# A nanobody against phosphoenolpyruvate--glycerone phosphotransferase

The target is phosphoenolpyruvate--glycerone phosphotransferase from Bacillota, possibly a single domain of it.

Target sequence: MIGLVIVSHSPKIAEGIVELCYEMVDEEIKIIPAGGTKDGRIGTDPIRIKEAIEKVYDEDGVGIIVDIGSSLMNAELAIELLEEKVRKKVIILDTPIVEGSISVAVQAYISNNMEDVLKAAEEARTTKKLQEQP

Starting nanobody: QVQLQESGGGLVQAGGSLRLSCAASGRTDSTNLMGWFRQAPGKEREFVAAVTWDDGTTYNADSVKGRFTISRDNAKNTVSLQMNSLKPEDTAVYYCAANVIDGVPGLSGMYWGQGTQVTVSS

Modelled complex:
């Protein structure tokens, strides 16, 4: 099953997002936070990200969701540090970290198809919070 | 802020060896990873090797495994790349890089040296 890694500068944000995802899906899908440094400070650590990818790794693939700034660069570096077999199966999803993680987790759980996960990530990018609806 | 100075580049025949060195001034405990990238003309910069500063774990790109060895010297704040069995496709500008974690979103990042040319002739 596709696994997910949630990267934030804040370890608490990454953990909270994983908690939200598991309100929608169960632990058949692996979703692991990779926020903060090893000693719990604010920041992103490419080694923590790499280790999280390896923990969720499955032949179906791994999606990474990042917050801002250097979290993208550190996710990219983490991918470079992986063995080629794993690296080929990893993608960074361009999506808002809260809404996108939830949407992507549900889609991965339902269809286990990376093309569908990419579409869910893209749709979350355009979803507006201010709805004028009935 | 960390500043990186590479040395050791040059011209070498295929099958030969070179050792690159990178001196890191201003390095702090926020520097968790240092390493080497390379860029050949007309190609994107690619990862070569890295070492973690705290425990010395090393990583190598598949294209250089078994031929290149990265090492660090904590006392001198240096990272070195021993390049053996060099091939013409190893020809590139080699950049020293340091990943710095400072906890401020948007300010953390990768710092780069100016690069050193490695040319491998057949």

The site combines loop residues, including Thr37, Lys38 and Asp45, with helical ones, including Ile47, Asn74, Leu77 and Leu81. Numbering is sequential along each chain, not by an antibody scheme.

All structures and binding effects here are computed, not measured. Each step makes substitutions in the template, the best nanobody so far.

## The CDR loops

Problem 1. Would you expect N32Y (CDR1) with I101L (CDR3) to loosen the binder's hold?

Solution. Yes, the predicted hold loosens, and the template stays. Binder Asn32 hydrogen-bonds to target Asp45, while Ile101 packs against target Thr37, Thr44 and Asp45. The variant cannot be placed reliably, and neither substitution can be blamed alone.

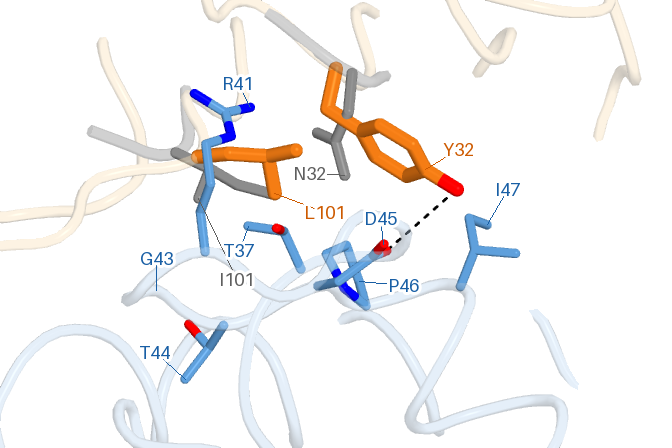
N32Y and I101L near target Thr37, Thr44 and Asp45, with old side chains gray, new ones orange and target residues blue. The close-ups each come from a single predicted structure, whose polar contacts are dashed; some don't hold up in repeat predictions, and the text doesn't count them.

Problem 2. Is there any binding benefit from P105T in CDR3?

Solution. None; it is a predicted liability and is dropped. Binder Pro105 rests against target His9, whereas the threonine variant's position is uncertain. Proline's rigid ring may help shape the loop.

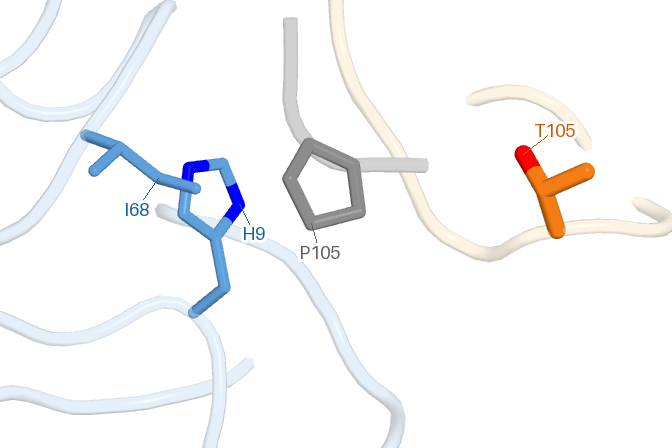
P105T, overlaid on the template's pose, near target His9 and Ile68.

Problem 3. If built, would a variant with T52M and D54W in CDR2 outbind the template?

Solution. Probably not; it is predicted to fall short and is set aside. Binder Thr52 packs on target Ile47, and Asp54 grazes target Lys38. No dependable pose emerges with the larger side chains, either of which might crowd the interface.

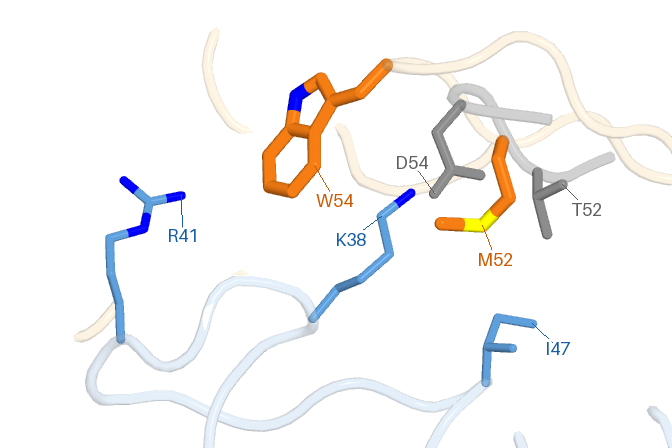
T52M and D54W near target Lys38, Arg41 and Ile47.

Problem 4. What verdict would you give Y59D in CDR2?

Solution. Unfavourable; predicted binding falls, so tyrosine stays. Binder Tyr59 lies against target Ile47, Lys50 and Leu81. The aspartate variant has no trustworthy pose, plausibly because a short, charged group covers this largely nonpolar patch poorly.

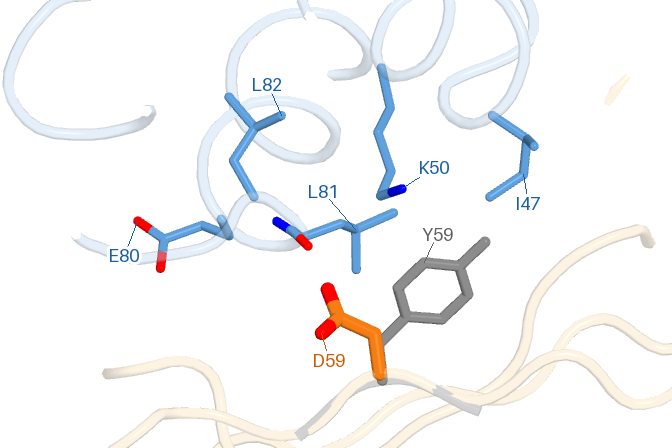
Y59D, overlaid on the template's pose, near target Ile47, Lys50 and Leu81.

Problem 5. If S108A in CDR3 were the only difference, would binding remain the same?

Solution. Yes, predicted binding is about the same, and the template stands. Binder Ser108 brushes target Ser70, while alanine brushes Ser70 and Met73. The hydroxyl seems to matter little here.

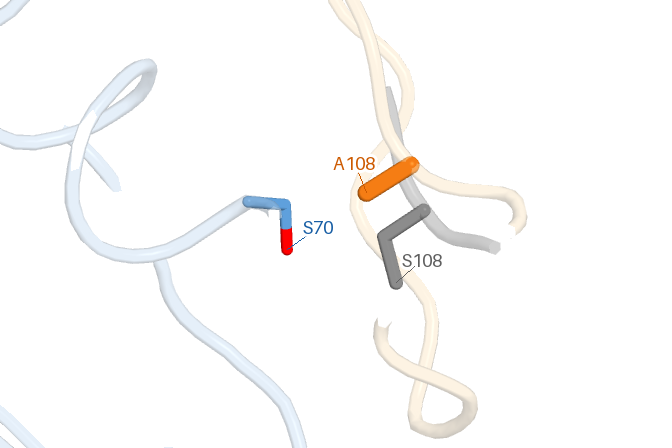
S108A beside target Ser70.

## Around target Asp45 and Ile47

Problem 6. Would you expect Y59F with I101Q to loosen the hold?

Solution. No, the predicted hold tightens, and this becomes the template. Binder Phe59 keeps tyrosine's packing on target Ile47, Lys50 and Leu81, suggesting that the ring suffices. Gln101 touches target Thr37, Thr44 and Asp45 more lightly than isoleucine does. Elsewhere, binder Leu33 gains packing on target Pro46, and binder Asn99 a hydrogen bond to target Asn74. Credit cannot be divided between the substitutions.

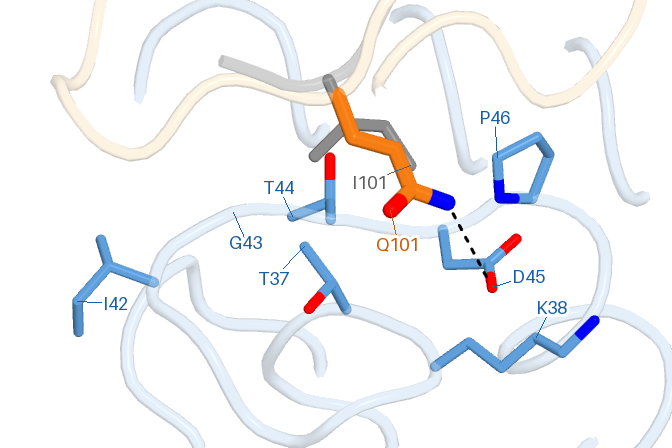
I101Q near target Thr37, Thr44 and Asp45.

Problem 7. Does N32R offer any binding benefit?

Solution. Yes, a large predicted benefit, and it joins the template. Binder Asn32 by now has no steady contact. Arginine forms a salt bridge with target Asp45 and packs on Asp45 and Ile47, while binder Gln101 gains a hydrogen bond to the target's Thr44 backbone. These gains apparently outweigh having the positive target Lys38 nearby.

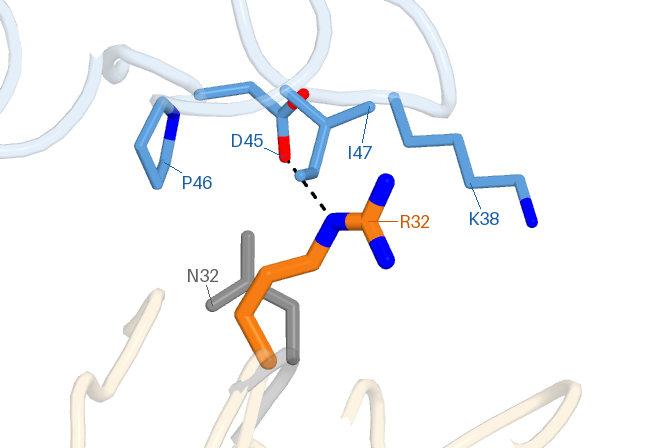
N32R near target Lys38, Asp45 and Ile47.

Problem 8. Assuming F59G were built, would it beat the template at binding?

Solution. Probably not; it is predicted to fall far short and is discarded. Glycine has no side chain to replace the ring on target Ile47, Lys50 and Leu81, which likely explains why the pose becomes uncertain.

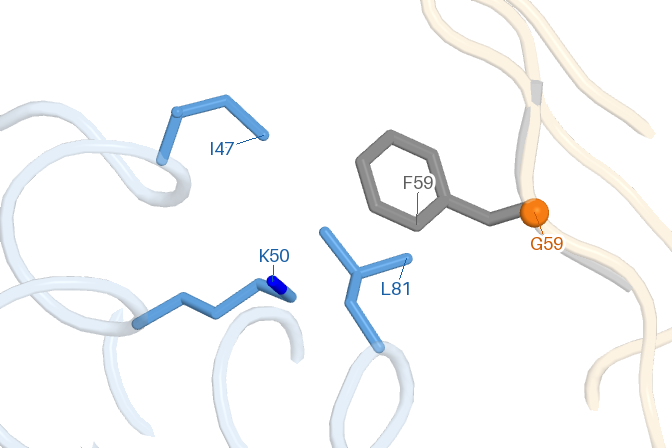
F59G, overlaid on the template's pose, near target Ile47, Lys50 and Leu81.

Problem 9. How would you judge L33F in CDR1?

Solution. Very unfavourable; predicted binding drops sharply, so leucine stays. Binder Leu33 packs on target Pro46, whereas phenylalanine packs on Ile47, Leu77 and Leu81. Binder Thr52 loses target Ile47, and binder Phe59 loses target Leu81. Despite new framework contacts with target Glu80 and Glu83, the bulkier ring seems to disturb its neighbours' fit.

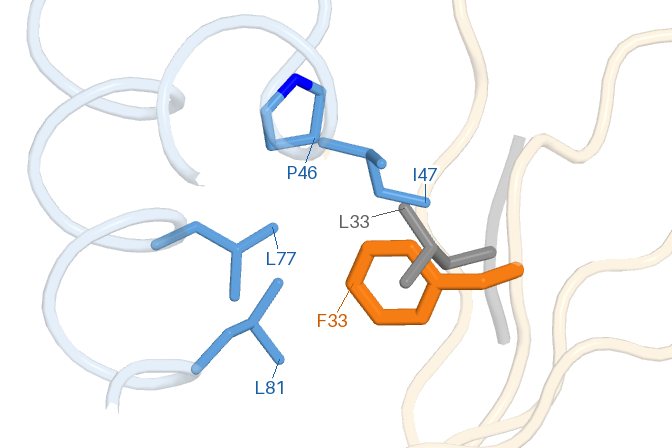
L33F among target Pro46, Ile47, Leu77 and Leu81.

## The target helix bearing Asn74

Problem 10. With G109S in CDR3 as the only difference, would binding stay the same?

Solution. No, it is predicted to increase, and serine enters the template. Binder Gly109 only skims target Met73. Serine hydrogen-bonds to target Asn74, and binder Ser108 now packs on Met73. A small polar side chain appears well matched to the asparagine's amide.

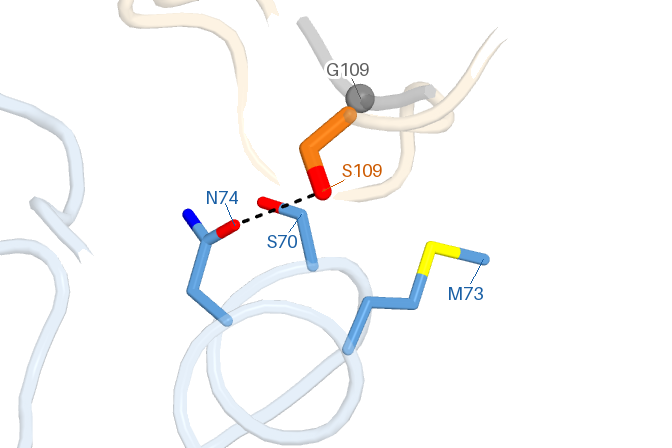
G109S near target Ser70, Met73 and Asn74.

Problem 11. Would you expect L33V with M110R (CDR3) to weaken the hold?

Solution. Yes, the modelled hold is far weaker, and neither is kept. Binder Leu33 lightly touches target Pro46, Ile47, Leu77 and Leu81, and Met110 grazes target Met73 and Leu77. The variant has no reliable placement. Shortening one side chain or charging the other could spoil these nonpolar contacts.

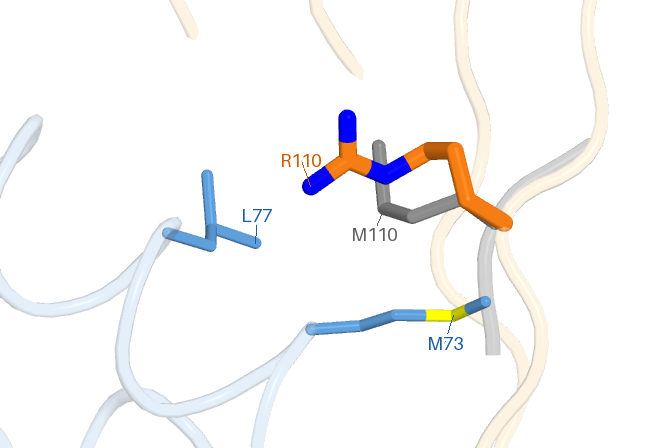
M110R, overlaid on the template's pose, near target Met73 and Leu77.

Problem 12. Is anything gained for binding by N99G in CDR3?

Solution. No, it is a large predicted liability and is not adopted. Binder Asn99 packs on target Pro46 and Leu77 and hydrogen-bonds to Asn74; glycine merely brushes Leu77. Binder Gln101 loses its bonds to target Thr44 and Asp45, and binder Ser108 its packing on target Met73. New hydrogen bonds involving backbone atoms apparently fail to compensate, suggesting that Asn99 anchors the loop.

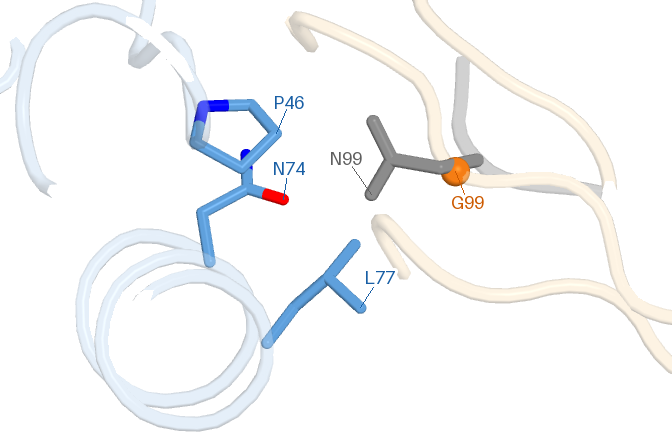
N99G near target Pro46, Asn74 and Leu77.

Problem 13. Would a variant with N99W and S109L outbind the template?

Solution. Probably not; it is predicted to trail far behind, so the template remains. Binder Asn99 and Ser109 each hydrogen-bond to target Asn74, and neither replacement does. Tryptophan packs on target Leu77, leucine grazes target Met73, and the pose shifts. Added bulk or lost bonds could be responsible, at either position.

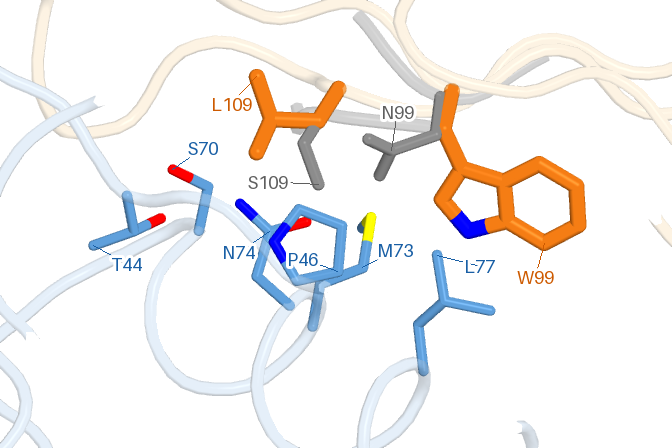
N99W and S109L near target Pro46, Met73, Asn74 and Leu77.

## CDR1 and the neighbouring loops

Problem 14. What is your verdict on F59P?

Solution. Strongly unfavourable; computed binding plunges, and phenylalanine stays. The variant's placement is unclear. Proline probably cannot span target Ile47, Lys50 and Leu81 as the aromatic ring does, and may distort the backbone.

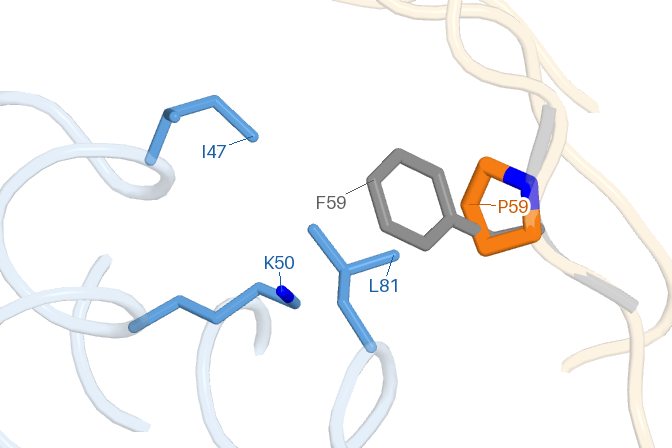
F59P, overlaid on the template's pose, near target Ile47, Lys50 and Leu81.

Problem 15. If R32E and G106N (CDR3) were the only differences, would binding remain the same?

Solution. No, it is predicted to decrease greatly, and both are dropped. Glutamate trades binder Arg32's salt bridge and packing for a like charge beside target Asp45, which also loses its bond to binder Gln101. Binder Gly106 has no steady contact, while asparagine skims target Ile68 and Gly69. Repulsion is the likelier cause, though this step does not isolate it.

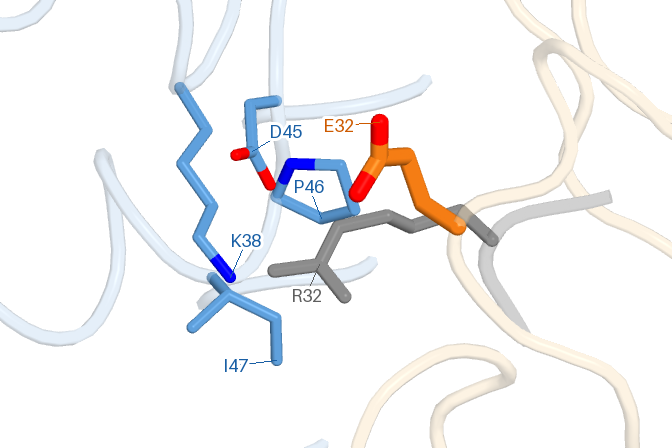
R32E near target Lys38, Asp45, Pro46 and Ile47.

Problem 16. Would you expect L33F with S109Y to loosen the hold?

Solution. Yes, the predicted hold is far looser, and the template stands. Binder Leu33 lightly touches the nonpolar patch around target Ile47, and Ser109 bonds to target Asn74. With rings at both positions, no convincing pose appears. L33F alone fares badly in step 9, so tyrosine's share is unknown.

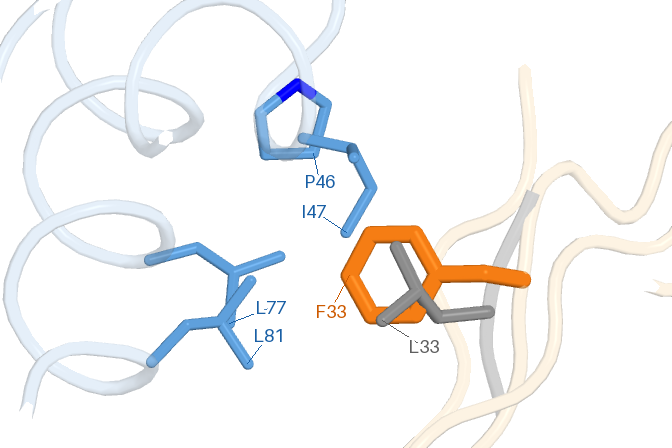
L33F near target Pro46, Ile47, Leu77 and Leu81.

## The whole interface

The best design comes from step 10 and carries N32R, Y59F, I101Q and G109S. It is predicted to bind far better than the start, with a confidently modelled interface.

Final nanobody: QVQLQESGGGLVQAGGSLRLSCAASGRTDSTRLMGWFRQAPGKEREFVAAVTWDDGTTFNADSVKGRFTISRDNAKNTVSLQMNSLKPEDTAVYYCAANVQDGVPGLSSMYWGQGTQVTVSS

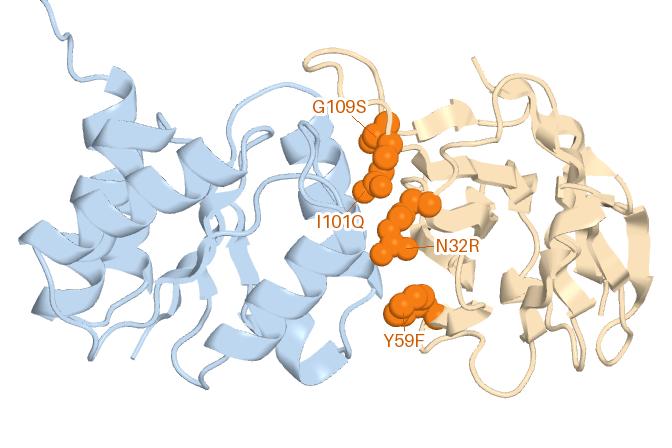
The final complex, with the target pale blue, the binder pale orange and side chains differing from the start as orange spheres.

The predictions favour arginine at binder position 32, facing target Asp45, and an aromatic ring at 59, covering target Ile47, Lys50 and Leu81. They favour small polar side chains at 99 and 109 that hydrogen-bond to target Asn74. Binder Gln101, never tested alone, bonds to target Asp45 and the Thr44 backbone.

In support, binder Pro105 packs on target His9 and Ile68, binder Thr52 on target Ile47, and binder Phe47 on target Glu80 and Leu81. Binder Asp54 and Asp62 form salt bridges with target Lys38 and Arg87, respectively.

The predictions argue against losing the ring at 59, the side chain at 99 or the proline at 105, and against enlarging Leu33 to phenylalanine. On evidence from paired substitutions only, they also disfavour negative charge at 32 and bulky side chains facing target Asn74.